# Editing a nanobody against a bacterial cupin

The starting design was a 113-residue nanobody that sat with its CDR2 along a loop of the target, a bacterial cupin type-2 domain-containing protein. CDR1 reached onto nearby strands, while CDR3 and the framework added further contacts.

Target: MDPKHGNLFADVPVGAPDEIFQPLLERKGLKIERIISNGQASPPGFWYDSPQDEWVMVVSGSAGIECEGDTAPRVMRPGDWLHVPAHCRHRVAWTDGGEPTVWLAVHCDAA

Starting design: QVQLQESGGGLVQPGGSLRLSCAASGTDEKMYKMGWYRQAPGKERELVASIRYYGAIAYAESVEGRFTISRDNVKNTLYLQMNSLKPEDTAMYYCRDSTYGSWGQGTQVTVSS

The predicted pose of the binder on its target:
């Protein structure tokens, strides 16, 4: 298998109507992806529940992530990361309305 | 270009069950975010359930506990198991692939005594 490389800021679409998910690495029990948001957010009252842990970082742009039990969304700026444990319900409350938000997300099996 | 075809709708009595299917064709690429939407007459189309390729699932509050979304990534097929159906669930149900922005043609679900 040949080495692969890339740049998270290359080919970032602006104004796409839906979030864009790009796989970077996929192995049994481990997935790494780039996510691009152009202002998309979770609809009111929608909470995601995943069987895997998620580690997610904002690389550019900004977002608010709400985990169940939070009193307000956690503001995430470039360089901020969050570990969402498996089955911790969460939602994206907002993403930056003026520029794309580029995320790096890692999904792995729970302990 | 992705084509989506829903099936499994019909007429059912309150408390009944239906299983909707959505077959995807026209690509062998992974569809990373799929969902079921519904539209009742005179209302806006609303998201009912969403599932990501890696297993994260979300439901509308009104269907949580009654509906189950699932997918078969080998067959590129999305499912919605609908239990304990209520008259309020009457709507045209649409499958959507957010990766390509595609919609199916819809399948009618009618819950009536």
């Amino acid at each position: 298998m040949d080495p692969k490389h890339g740049n998270l800021f290359a080919d970032v679409p602006v104004g796409a109507p839906d979030e864009i998910f790009q796989p970077l690495l996929e192995r049994k029990g481990l997935k790494i992806e780039r996510i691009i948001s152009n202002g998309q957010a979770s609809p009111p009252g929608f909470w995601y529940d995943s069987p895997q842990d998620e580690w997610v970082m904002v690389v550019s742009g900004s977002a608010g992530i709400e985990c169940e039990g939070d009193t307000a969304p956690r503001v995430m700026r470039p360089g901020d990361w969050l570990h969402v444990p498996a089955h911790c319900r969460h939602r994206v409350a907002w993403t930056d309305g003026g520029e794309p938000t580029v995320w790096l997300a890692v999904h792995c099996d729970a302990a | 270009q992705v084509q989506l075809q829903e099936s499994g709708g019909g007429l059912v009595q309150p408390g009944g069950s239906l299983r909707l299917s959505c077959a995807a064709s026209g690509t062998d690429e992974k569809m990373y975010k799929m969902g079921w939407y519904r539209q009742a007459p005179g209302k806006e189309r609303e998201l009912v359930a969403s599932i990501r390729y890696y297993g994260a699932i979300a439901y509308a509050e009104s269907v949580e506990g009654r509906f189950t979304i699932s997918r078969d990534n080998v067959k590129n097929t999305l499912y919605l198991q609908m239990n304990s159906l209520k008259p309020e669930d009457t709507a045209m149900y649409y499958c959507r692939d957010s990766t390509y922005g595609s919609w199916g043609q819809g399948t009618q679900v009618t819950v009536s005594s």

With each chain numbered sequentially, binder I57 paired its backbone with target D49, and binder A58 lay against target F46 and Y48. Binder Y32, K33 and R52 gathered around target F21. Salt bridges joined binder K30, K33, E64 and R96 to target E26, E19, R89 and D18, respectively.

All structures and binding changes here were computed, not measured. Each variant was compared with the parent sequence, the best design up to that point.

## A58M

Binder A58, in CDR2, rested on target F46 and Y48. The binder bearing A58M was predicted to stick far less well than the parent sequence. No reliable pose emerged, so the contacts offered no explanation.

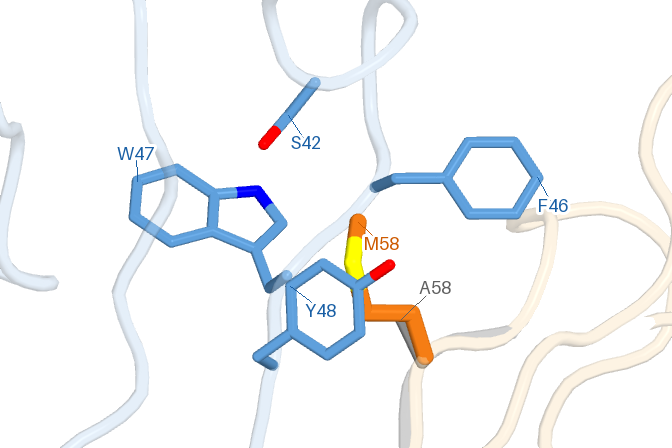
A58M laid onto the parent's pose, with the old side chain gray, the new one orange, and target S42, F46, W47 and Y48 blue. Throughout, dashed lines are the polar contacts of just the one model drawn; the text goes by what most predictions agree on, which may be fewer bonds.

## S98I

In CDR3, binder S98 lay against target D18. Isoleucine there worsened predicted binding greatly. The pose became uncertain; a branched hydrocarbon may be a poor neighbor for a carboxylate that needs hydration.

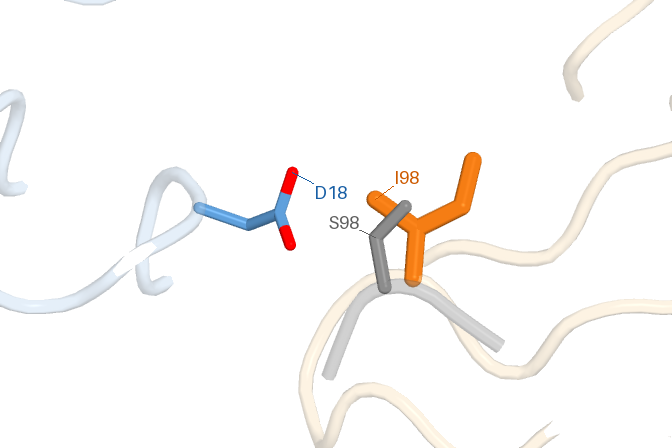
S98I beside target D18.

## A56W/Y59F

Binder A56 touched target S50, while binder Y59 only grazed target G45, F46 and W47. Modeling suggested that this pair of CDR2 edits cost much of the affinity. The binder could not be placed reliably, and neither edit could be blamed separately.

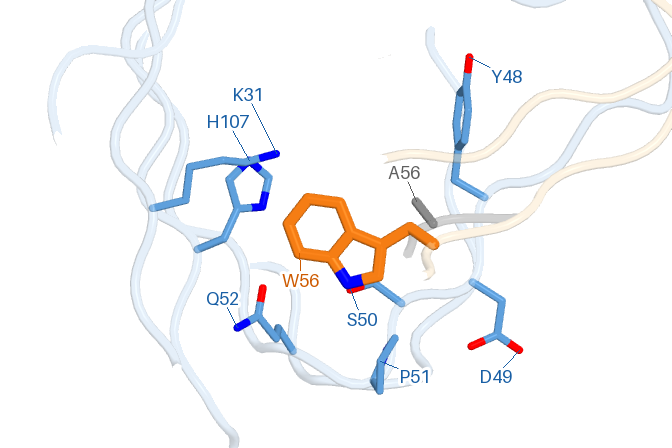
A56W near target Y48, D49, S50 and P51.

## A58S

This edit added a hydroxyl where binder A58 met target F46 and Y48. The prediction classed it as strongly affinity-reducing. There was no dependable pose, but burying a polar group against aromatic rings may have been costly.

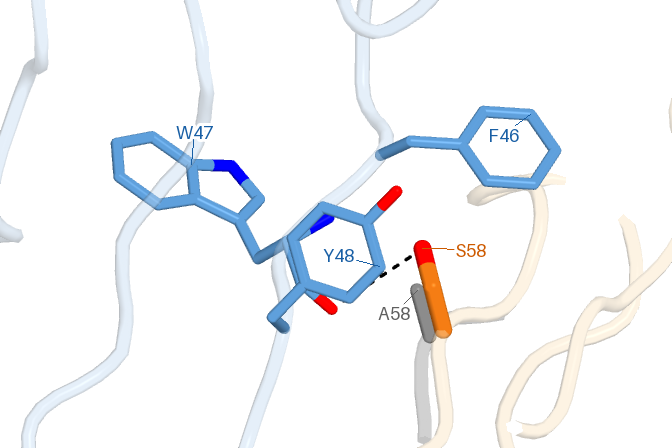
A58S with target F46, W47 and Y48.

## A56Y

Tyrosine replaced binder A56, the small residue against target S50. Judged against the parent sequence, the variant's predicted hold was far looser. It found no convincing placement, perhaps because a ring crowded the neighboring backbone pairing. The starting design remained the parent sequence.

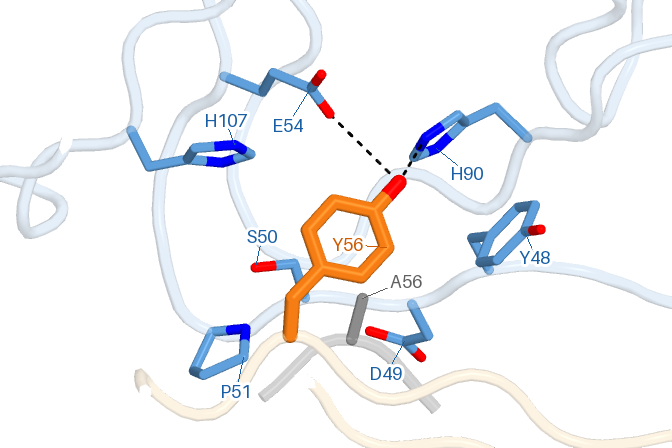
A56Y near target Y48, D49, S50 and P51.

## I57T/A58M

Binder I57 made the backbone hydrogen bond to target D49, beside binder A58 on target F46 and Y48. The binder bearing I57T/A58M was predicted to stick better, and it became the parent sequence.

T57 kept the pairing and added a hydrogen bond to the backbone of target D49, while M58 spread across target S42, F46, W47 and Y48. Binder K33 gave up target E19 and replaced binder S50 as the hydrogen-bond partner of target Y48, and binder L47 left target P43. Since A58M alone had fared badly, threonine may have settled the backbone so that methionine could fit. I57T was never tried alone.

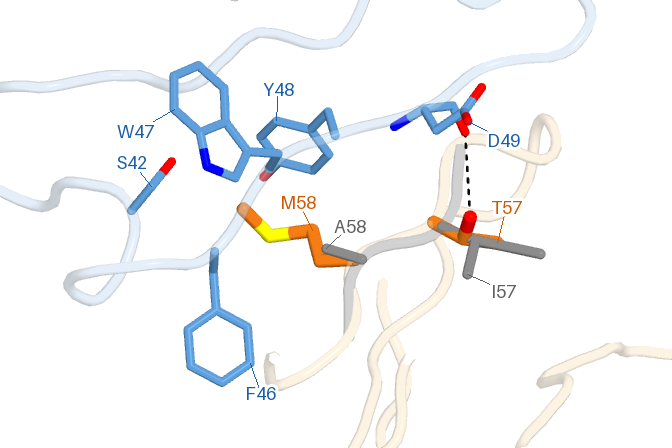
I57T/A58M along target S42, F46, W47, Y48 and D49.

## A56L

Binder A56 still sat against target S50. Changing it to leucine sharply worsened computed binding. No trustworthy pose remained. With an aliphatic side chain faring as poorly as tyrosine, size looked like the problem.

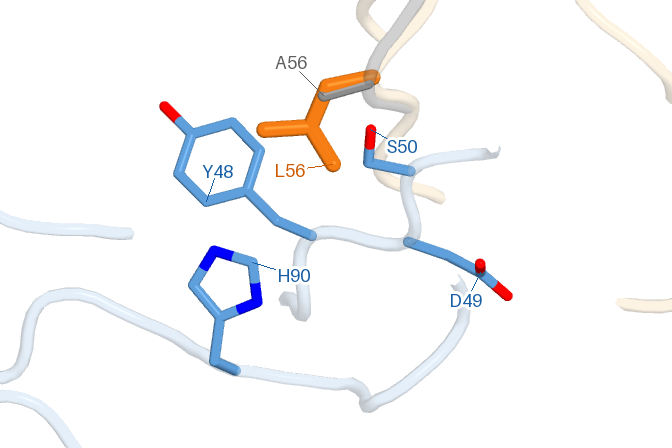
A56L laid onto the parent's pose, near target Y48, D49, S50 and H90.

## R52K

Binder R52, in CDR2, leaned on target F21 and formed a salt bridge with target E33. Modeling suggested that the binder gained affinity with R52K, which was carried forward. K52 lost the bridge but lay against both target F21 and Y48, so its slimmer chain may have fitted the two rings better.

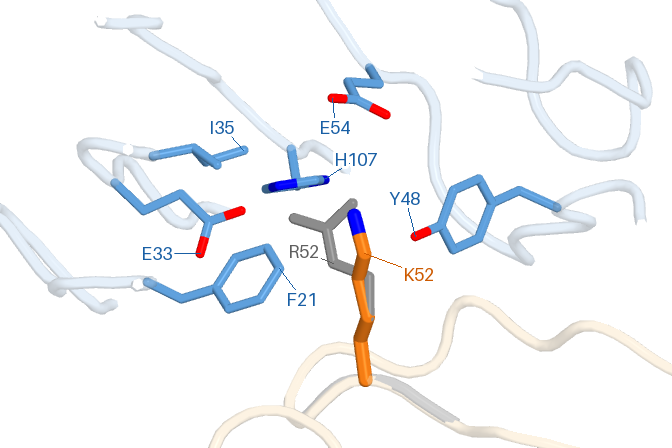
R52K among target F21, E33, I35 and Y48.

## T57P

Proline replaced binder T57, which held target D49 through two hydrogen bonds. The edit was predicted to be severely affinity-reducing. The pose was unresolved, but proline has neither an amide hydrogen nor a hydroxyl, and it probably disrupted the pairing.

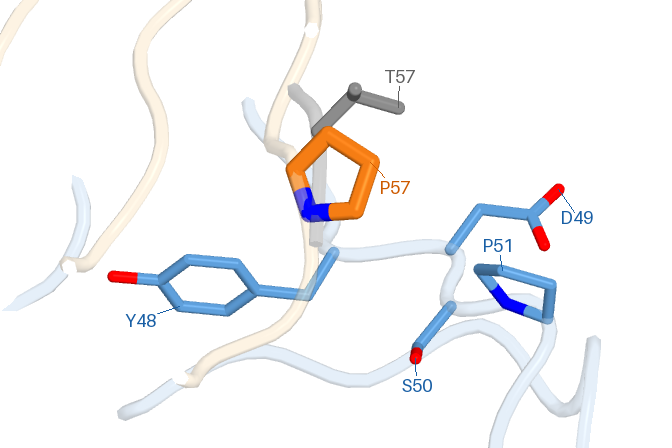
T57P beside target Y48, D49, S50 and P51.

## G55V

Binder G55, in CDR2, only brushed target D49 and P51. With valine there, the modeled hold was much looser than the parent sequence's. No clear binding mode emerged. Glycine may have allowed a turn or close approach that valine could not manage.

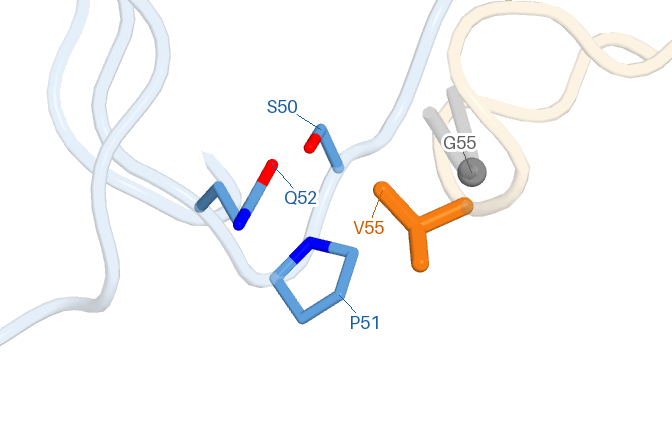
G55V near target S50, P51 and Q52.

## K30Y

In CDR1, binder K30 formed a salt bridge with target E26. The binder bearing K30Y was expected to stick less well than the parent sequence. Y30 made no lasting target contact, suggesting that a useful charge pair had been lost with nothing in return.

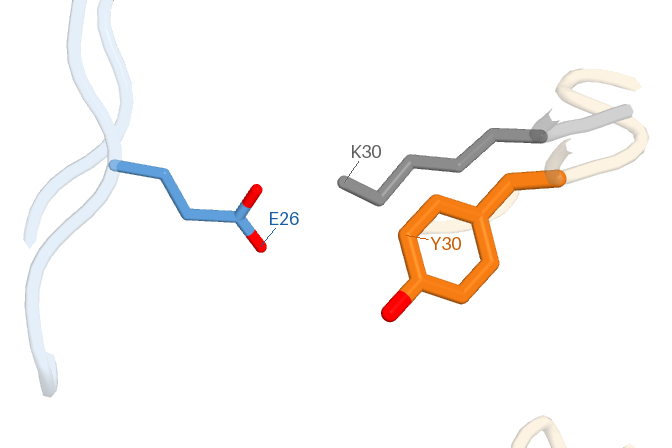
K30Y with target E26.

## Y32Q

Binder Y32, also in CDR1, lay on target F21 and P23. Glutamine in its place improved predicted binding and entered the parent sequence. Q32 kept both contacts and added a hydrogen bond to target K31. Its flexible amide apparently suited this border between nonpolar and charged surface.

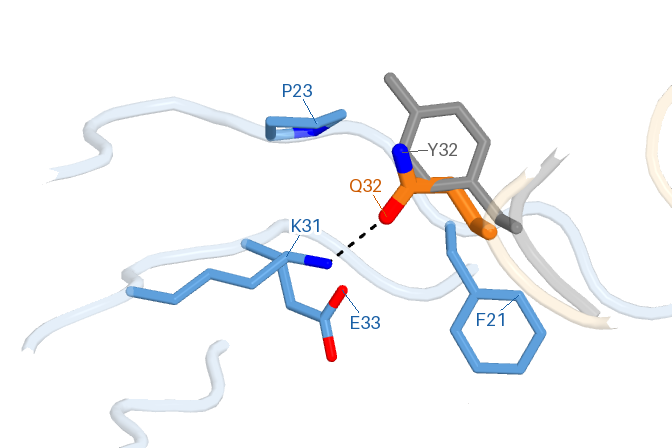
Y32Q near target F21, P23, K31 and E33.

## Y54T

By now binder Y54, in CDR2, rested on target E26 and K31, hydrogen-bonding to the former. Modeling suggested a gain in affinity upon Y54T, and the edit was kept.

T54 nestled against target K31 and H107. Binder K52 formed a salt bridge with target E33, and binder Y53 reached target P23. Binder Q32 exchanged its contacts with target P23 and K31 for a hydrogen bond to the backbone of target F21. The smaller residue may have helped by letting its neighbors reseat.

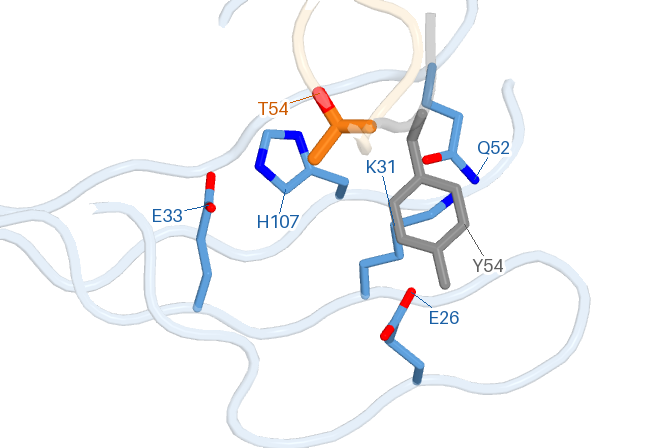
Y54T among target E26, K31, E33, Q52 and H107.

## M58Y

Binder M58 covered target S42, F46, W47 and Y48. Against the parent sequence, the M58Y variant's computed grip was far weaker. Its placement was uncertain; a rigid ring probably could not follow the surface as methionine had.

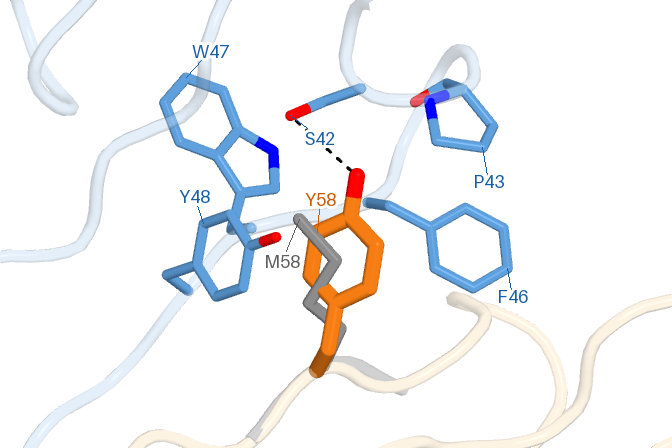
M58Y with target S42, P43, F46, W47 and Y48.

## Y59L

Binder Y59 made only glancing contact with target G45 and F46. The binder bearing Y59L was predicted to stick about as well as the parent sequence, which stayed unchanged. L59 merely skimmed target F46 and W47, consistent with a peripheral position.

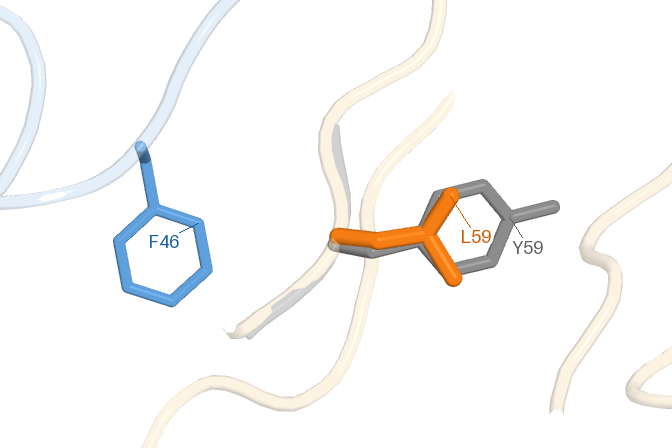
Y59L beside target F46.

## K33W/T54D

Binder K33 lay on target F21 and hydrogen-bonded to target Y48, while binder T54 touched target K31 and H107. Together, K33W/T54D greatly worsened modeled binding. No credible pose resulted. Tryptophan may have crowded the aromatic patch, or aspartate may have been repelled by target E33, but the effects could not be separated.

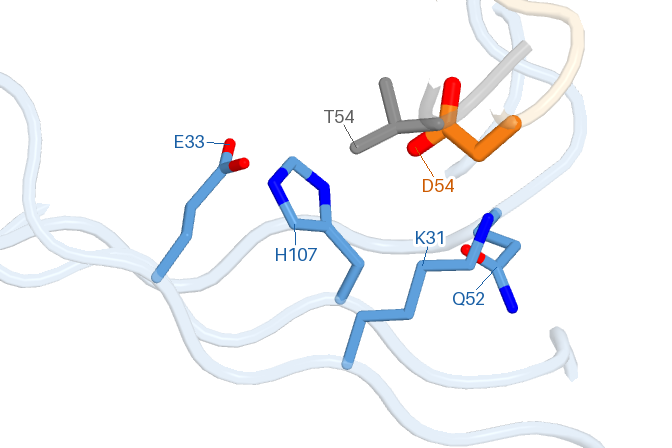
T54D near target K31, E33, Q52 and H107.

## S98D

Aspartate replaced binder S98, next to target D18. Modeling suggested that the binder roughly retained its affinity, and serine stayed. D98 still touched target D18 despite the like charges. Given the isoleucine result, polarity or shape may have mattered more here than charge.

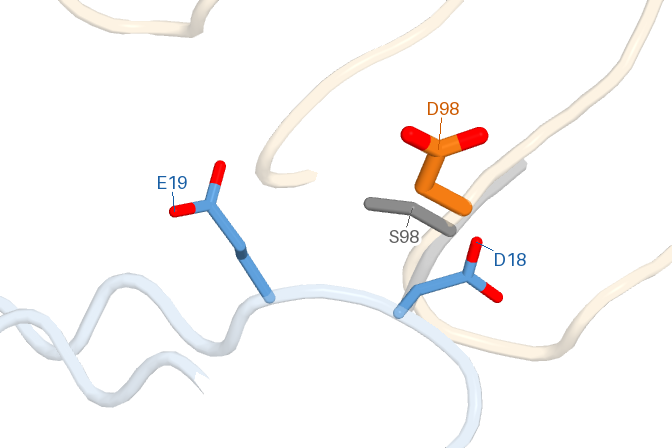
S98D beside target D18 and E19.

## Y59W

This edit enlarged binder Y59, at the fringe of target G45 and F46. The prediction classed it as affinity-reducing. W59 scarcely reached target F46 and D49, and those faint contacts did not explain the loss.

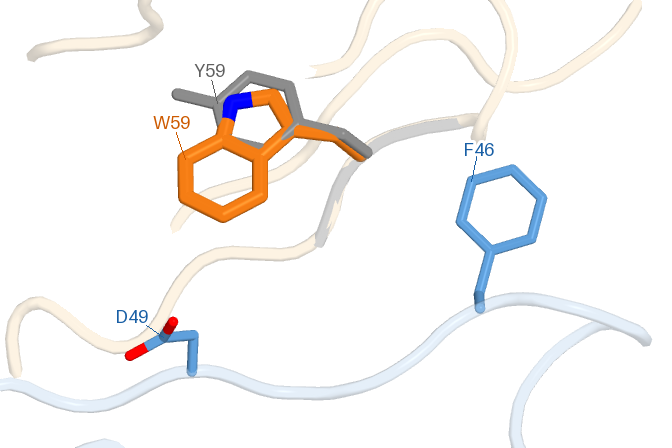
Y59W near target F46 and D49.

## T54N

Binder T54 sat against target K31 and H107. With asparagine there, the predicted hold was neither clearly firmer nor looser, so threonine remained. N54 hydrogen-bonded to target Q52 and H107. Binder Q32 regained target P23 and K31 but lost its bond to the target F21 backbone, while binder Y53 lost target P23 and its hydrogen bond to target E33. The gains and losses apparently canceled.

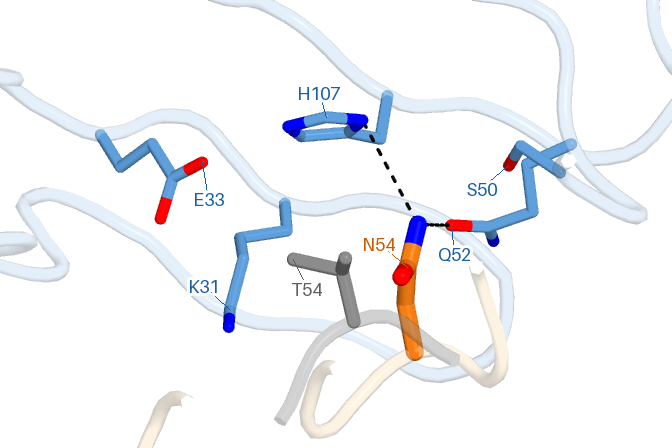
T54N among target K31, E33, S50, Q52 and H107.

## Y32Q/R52K/Y54T/I57T/A58M

The best design carried these five edits. It was predicted to bind far better than the starting design, with a confidently modeled interface.

Final design: QVQLQESGGGLVQPGGSLRLSCAASGTDEKMQKMGWYRQAPGKERELVASIKYTGATMYAESVEGRFTISRDNVKNTLYLQMNSLKPEDTAMYYCRDSTYGSWGQGTQVTVSS

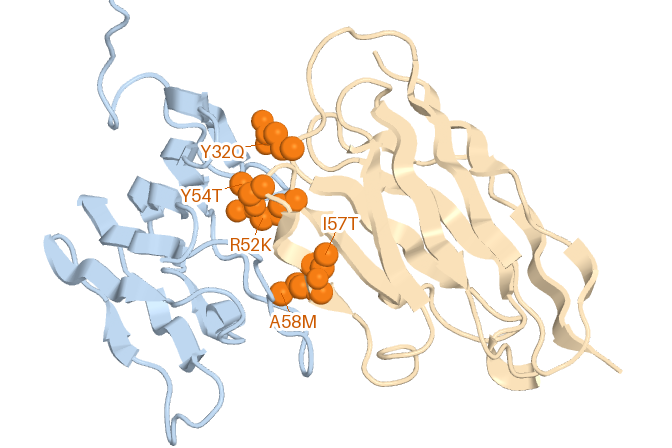
The final complex, with the target pale blue, the binder pale orange and the changed side chains as orange spheres.

For this target, the predictions favored a CDR2 that paired its backbone with target D49 and covered target F46 and Y48. Threonine at binder position 57 with flexible methionine at 58 did this best, as a pair. Around target F21, they favored glutamine at binder 32 and lysines at 33 and 52, slender side chains that pack along their length and end in polar groups. Compact, neutral, polar threonine or asparagine suited binder 54. The salt bridge from binder K30 to target E26 appeared worth keeping; those from binder E64 and R96 persisted but went untested.

The predictions disfavored bulk at binder 55 and 56, proline at 57, serine or tyrosine at 58, tryptophan at 59 and isoleucine at 98. They also depended on context: methionine at 58, costly alone, belonged to the best design once its neighbor had changed.